A valine on the face of a helix, flanked by charged side chains, marks the binding site on this target, a helix-turn-helix domain from Veillonella. The binder is a nanobody, and each chain is numbered sequentially. All structures and binding effects here are computed rather than measured.

Target sequence: MELIQQEYARPKFFMIKYNVSRTTLWRLLQNMKTRPKFKNSFRRTSPGVELINIADFDRFMVIRTAELERV

Starting nanobody: QVQLQESGGGLVQPGGSLRLSCAASGSISRFLASGWYRQAPGKQREQVATIFRLGSTEYADSVKGRFTISRDNAKNTVYLQMNSLKPEDTAVYYCNAVELRSDGRLESSWGQGTQVTVSS

That valine is the target's Val62, and the binder's Leu32, Ala33, Phe52 and Val98 gather around it. The binder's CDR3 loop reaches target Lys17, Tyr18 and Asn19, while CDR2 meets Lys37 and Arg59. Each design is compared with the baseline, the best design so far.

Q: Would E58Q, D103L and G104W together be a gain or a loss for binding?

A: A large predicted loss, with no reliable bound structure. Binder Gln58 lacks the charge that pairs Glu58 with target Lys37, and the other replacements add bulk near target Asn19. Any of the three could be responsible.

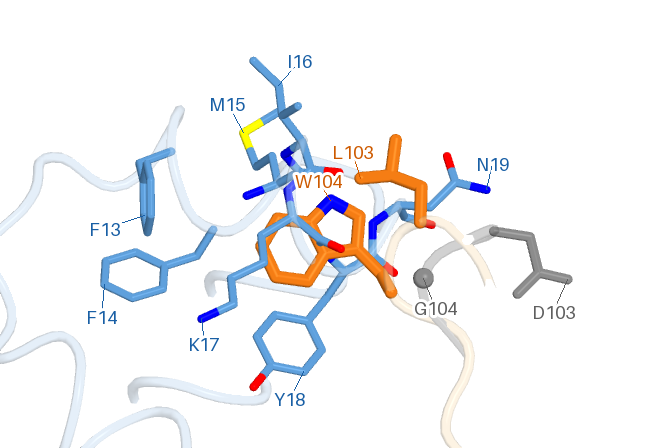
G104W and D103L laid onto the earlier pose near target Lys17, Tyr18 and Asn19, with old side chains gray, new ones orange and target residues blue. In every panel, a dashed line is a polar contact in that particular model; the description keeps to bonds found in a majority of the models.

Q: Does the S108A variant retain less affinity than the baseline?

A: Yes, it is predicted to retain less. Binder Ser108 hydrogen-bonds to target Glu69, whereas alanine has no hydroxyl and only grazes it, which probably explains the drop.

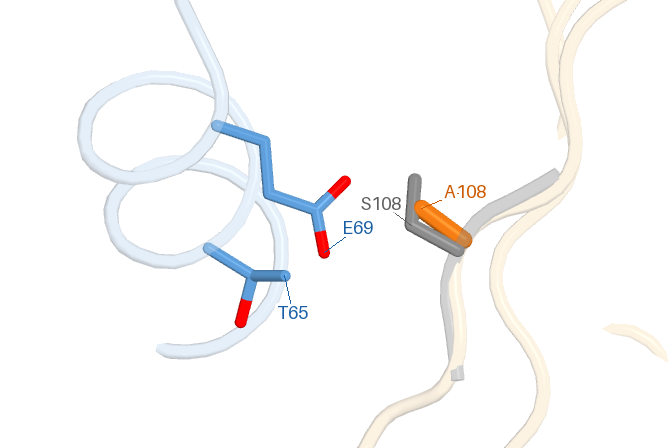
S108A beside target Thr65 and Glu69.

Q: Is binding diminished in the design with F52M, E58D, L100Q and S108A?

A: No; predicted binding is enhanced, and this becomes the baseline. The binder's flexible Met52 keeps phenylalanine's contacts with target Arg59 and Val62 and adds target Asp58. The binder's own Asp58 preserves the salt bridge to target Lys37 while settling against it and Arg59. Binder Gln100 trades packing on target Lys17 and Tyr18 for a hydrogen bond to the Lys17 backbone, and binder Ala108 rests on target Glu69. Since S108A hurts alone, the gain probably comes from its companions or from the combination.

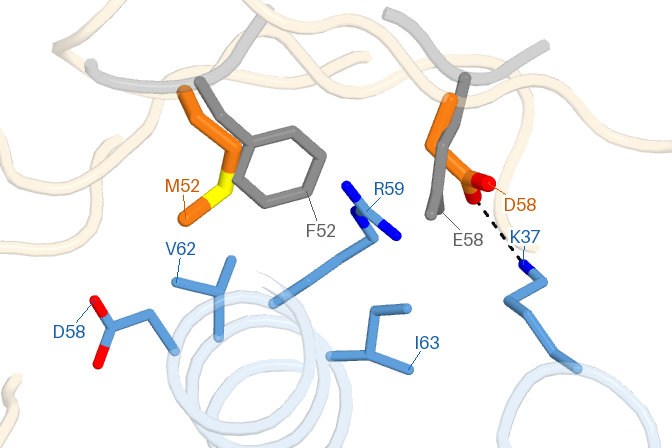
E58D and F52M with target Lys37, Asp58, Arg59 and Val62.

Q: Is it true, as my colleague thinks, that a design with D58E, L106F and A108G binds more poorly than the baseline?

A: Yes, much more poorly by prediction, and no dependable complex emerges. Binder Leu106 nestles against target Tyr18, Met61 and Thr65, where a rigid ring may not fit, though the other replacements could also contribute.

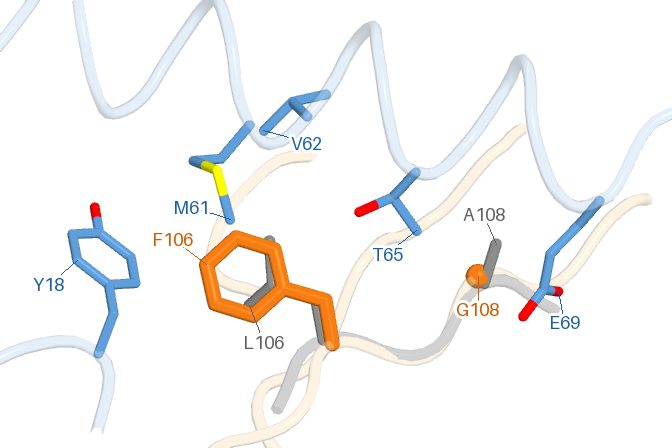
L106F and A108G near target Tyr18, Met61, Thr65 and Glu69.

Q: Is this binder improved by Q100R, D103N and A108S?

A: It appears not; modelled binding worsens. Binder Arg100 keeps the bond to the target's Lys17 backbone and adds packing on Lys17 and Tyr18. Binder Asn103 keeps its backbone bond to target Asn19, and binder Ser108 and Trp110 regain hydrogen bonds to target Glu69. These contacts do not explain the decline.

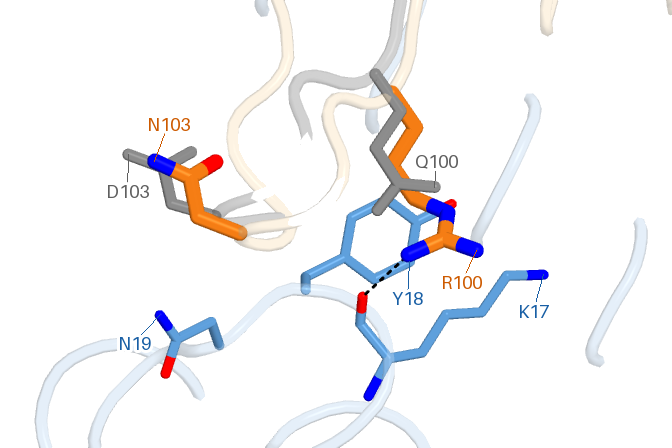
Q100R and D103N beside target Lys17, Tyr18 and Asn19.

Q: Should N96M, V98F and L106Y go into the affinity-maturation round?

A: No; they are predicted to undermine binding severely. Binder Phe98 spreads from target Val62 onto Met61 and Thr65, both of which binder Tyr106 gives up, while Met96 stays marginal. Binder Leu32 also leaves Val62, suggesting that the two rings crowd this patch.

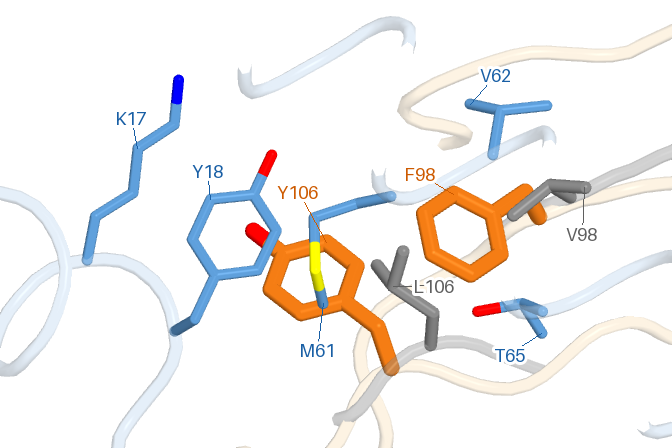
L106Y and V98F with target Tyr18, Met61, Val62 and Thr65.

Q: Would A33Y be a gain or a loss for binding?

A: A large computed loss, leaving the binder without a credible placement. Its Ala33 lies directly against target Val62, so there is probably no room for a tyrosine.

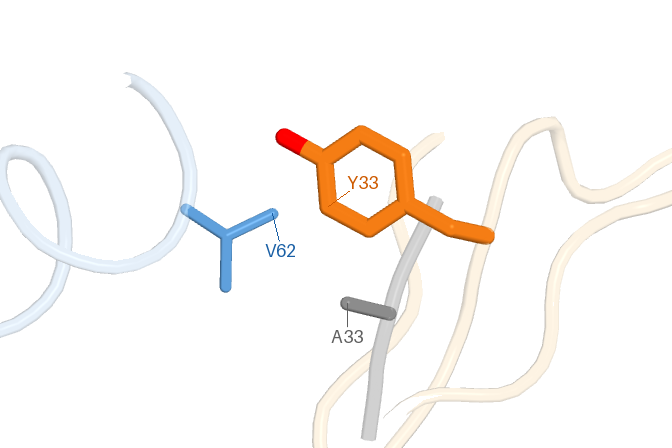
A33Y next to target Val62.

Q: Does the V98D variant retain less affinity than the baseline?

A: Yes, far less is predicted. Binder Asp98 still touches target Val62, but binder Met52 no longer does. Pressing a carboxylate against a nonpolar side chain likely strips away its water with little in return.

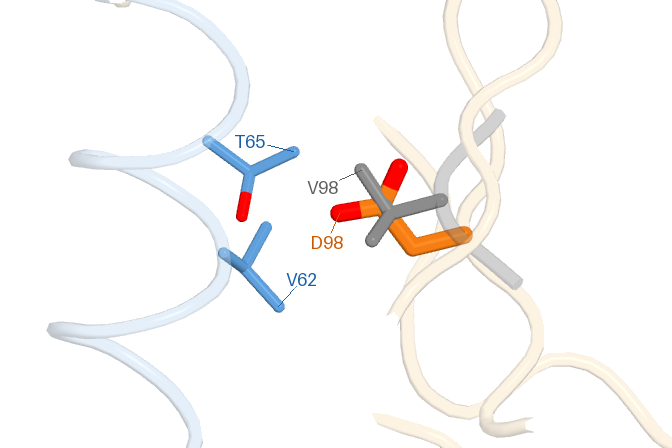
V98D beside target Val62 and Thr65.

Q: Is binding diminished by T50I, Q100I and A108E?

A: Yes, modelled binding falls sharply. Binder Ile100 lies on target Lys17 and Tyr18 but cannot make glutamine's hydrogen bond, and binder Ile50 only brushes the target. Binder Glu108 loses contact with target Glu69, perhaps through repulsion. The whole nanobody shifts, and its Arg45 loses hydrogen bonds to the target backbone.

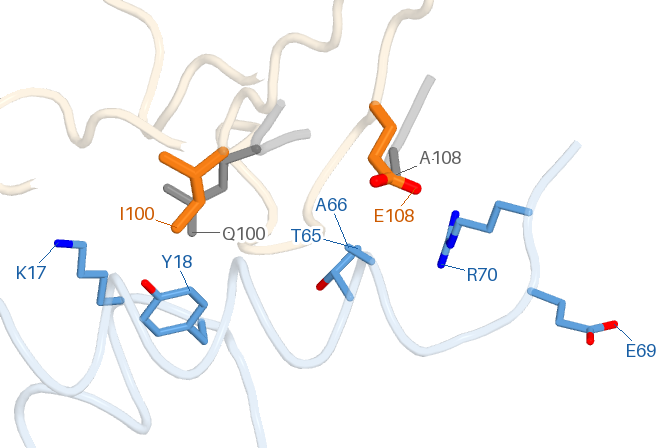
Q100I and A108E with target Lys17, Tyr18, Thr65 and Glu69.

Q: My colleague expects T50K, G104Y and L106V to weaken binding. Do the predictions agree?

A: Yes, by a wide margin, and they yield no trustworthy complex. Valine may be too short to cover target Tyr18, Met61 and Thr65 as leucine does, while binder Lys50 would bring charge near target Val62 and Tyr104 would enlarge the loop. Their effects cannot be separated.

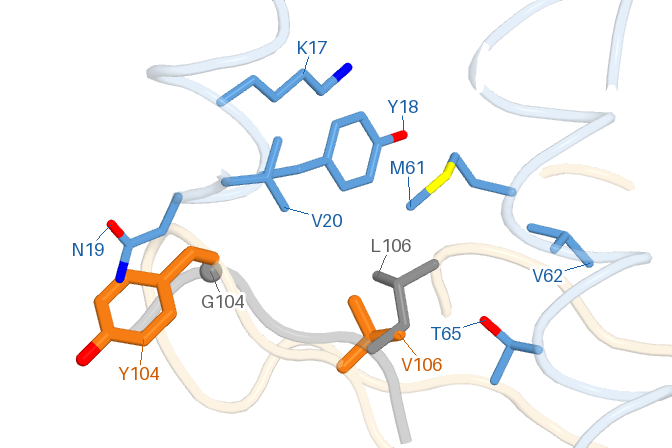
L106V and G104Y laid onto the earlier pose near target Tyr18, Asn19 and Met61.

Q: Is this binder improved by E107D?

A: It appears not; predicted binding is about the same, and the baseline stays. Either acid merely skims target Thr65, so shortening it probably matters little.

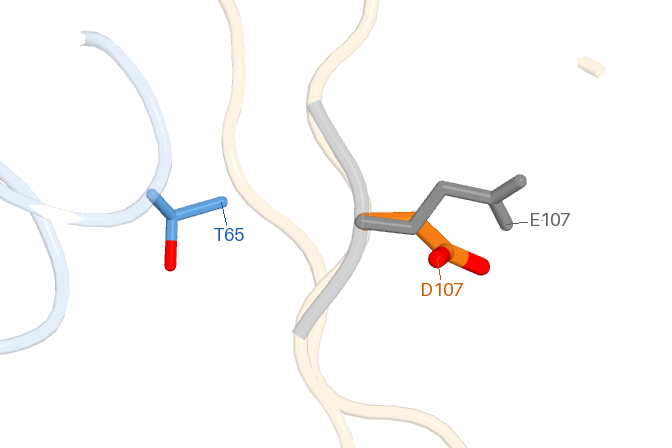
E107D near target Thr65.

Q: Should M52Y go into the affinity-maturation round?

A: No; it is expected to weaken binding. Binder Tyr52 touches target Arg59 and Val62 but misses target Asp58, as the original phenylalanine does. Binder Asp58 also loses its packing on target Lys37 and Arg59. A pliable chain may follow this surface better than a ring.

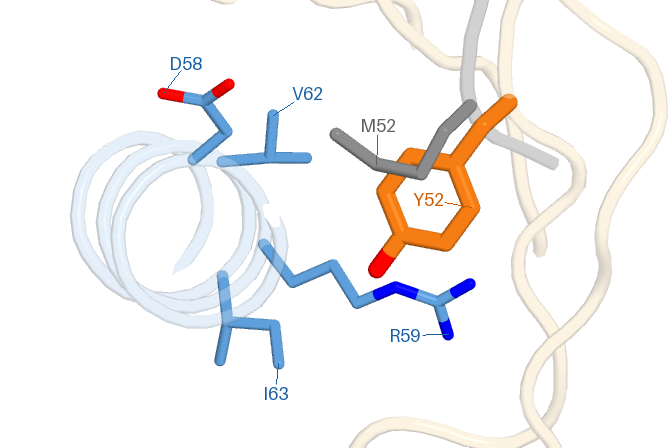
M52Y with target Asp58, Arg59 and Val62.

Q: Would D103W be a gain or a loss for binding?

A: A predicted loss. The hydrogen bond to target Asn19 comes from the binder's backbone and survives the replacement, so the contacts leave the cause open.

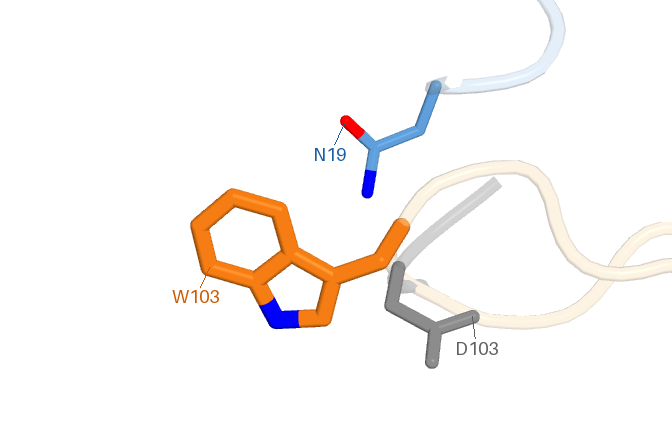
D103W beside target Asn19.

Q: Does the design with S56R, G104R, R105K and L106F retain less affinity than the baseline?

A: Yes, computed affinity is far lower, and the binding geometry is uncertain. Of the four original binder residues, only Leu106 has substantial target contact. Changing it is a plausible cause, as is losing the backbone freedom of Gly104.

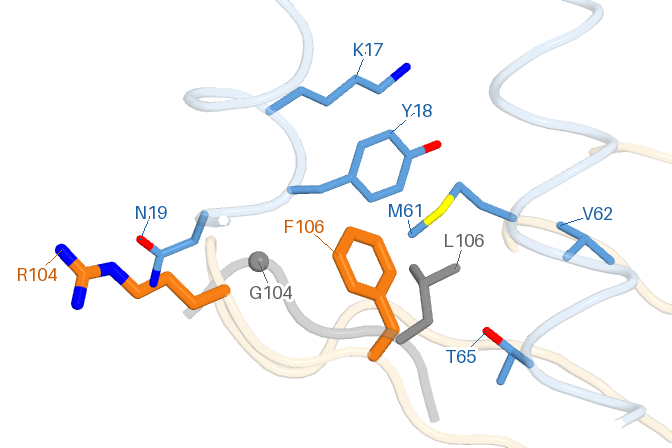
L106F and G104R laid onto the earlier pose near target Lys17, Tyr18 and Met61.

Q: Is binding diminished in the L32K variant?

A: No; predicted binding is enhanced, and L32K joins the baseline. Binder Lys32 keeps leucine's contact with target Val62 and also reaches target Tyr18 and Asp58. Its long hydrocarbon stem can pack while its charged tip may suit the nearby acid, apparently outweighing the like charge of neighbouring target Lys17.

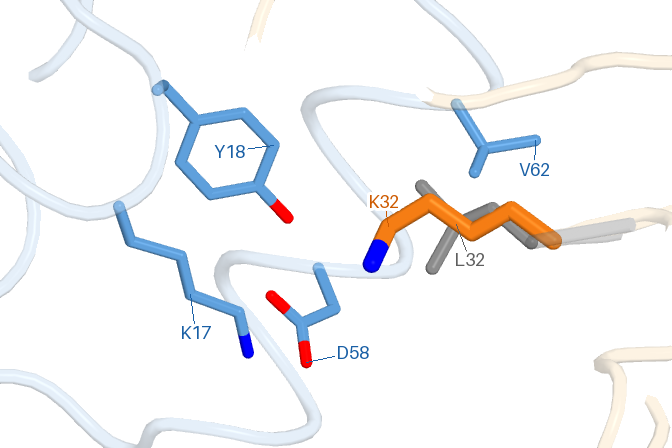
L32K among target Lys17, Tyr18, Asp58 and Val62.

Q: Is it true, as my colleague suspects, that M52L, D58W and G104S make a poorer binder?

A: Yes, a far poorer one by prediction, with no convincing docked arrangement. Binder Trp58 cannot form aspartate's salt bridge to target Lys37. That is one likely cost, although the shorter Leu52 or the loss of glycine could matter too.

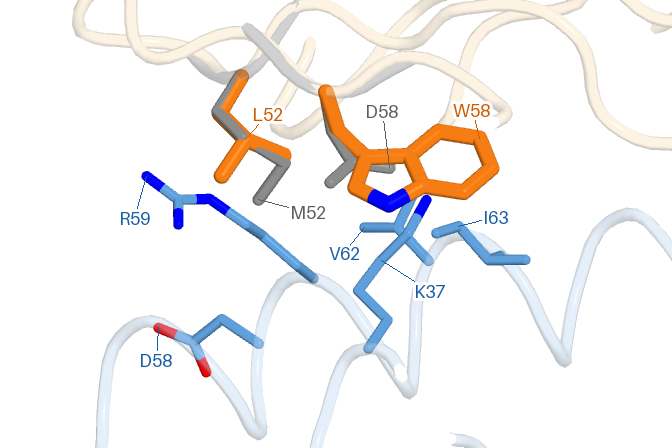
M52L and D58W laid onto the earlier pose near target Lys37, Arg59 and Val62.

Q: Is this binder improved by L106H?

A: It appears not; modelled binding worsens greatly. Histidine touches the same target residues, Tyr18, Met61 and Thr65, but its polar ring probably suits this largely nonpolar patch poorly. Binder Lys32 gains a salt bridge to target Asp58 while losing its packing on Tyr18.

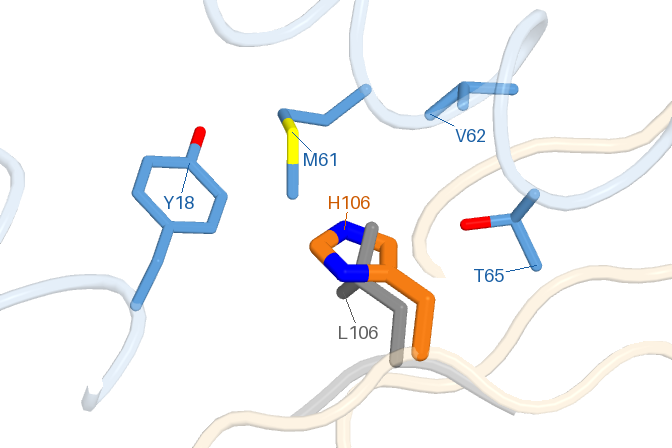
L106H with target Tyr18, Met61 and Thr65.

Q: Should S34M, S56Q and E107R go into the affinity-maturation round?

A: Yes; they boost predicted binding, and all three are kept. Binder Met34 and Gln56 make no lasting target contact, and Arg107 only grazes target Glu69, though a positive charge may suit that acid better than a negative one. Binder Asp58 also gains a salt bridge to target Arg59. The benefit may be indirect, and no single replacement can claim it.

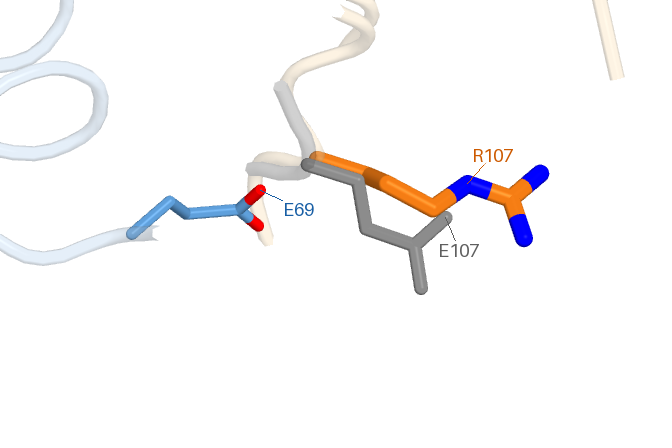
E107R near target Glu69.

This last design is the best overall and is predicted to bind far better than the start. It carries L32K, S34M, F52M, S56Q, E58D, L100Q, E107R and S108A.

Final nanobody: QVQLQESGGGLVQPGGSLRLSCAASGSISRFKAMGWYRQAPGKQREQVATIMRLGQTDYADSVKGRFTISRDNAKNTVYLQMNSLKPEDTAVYYCNAVEQRSDGRLRASWGQGTQVTVSS

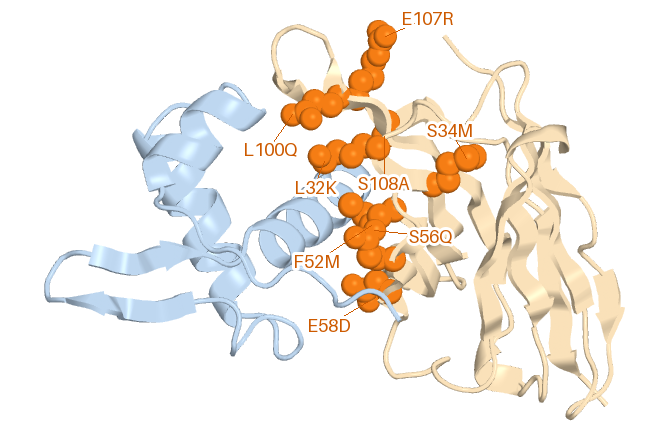
The final complex, with the target pale blue, the binder pale orange and side chains that differ from the start as orange spheres.

For this target, the predictions favor closely fitted packing around its Val62, supplied by the binder's small Ala33, nonpolar Val98 and long, flexible Lys32 and Met52. They favor leucine at binder position 106, against target Tyr18, Met61 and Thr65.

Around that core, the favored binder offers Asp58 to target Lys37 and Arg59, Gln100 to the target's Lys17 backbone, and Ala108 to target Glu69, although these three succeed here only as part of a group. It also keeps Asp103, whose backbone bonds to target Asn19. The predictions argue against a bulky residue at binder position 33, an acid at 98, tyrosine at 52, tryptophan at 103 and histidine at 106. Binder Gly104 also deserves caution: every design that replaces it fares badly, though always alongside other replacements.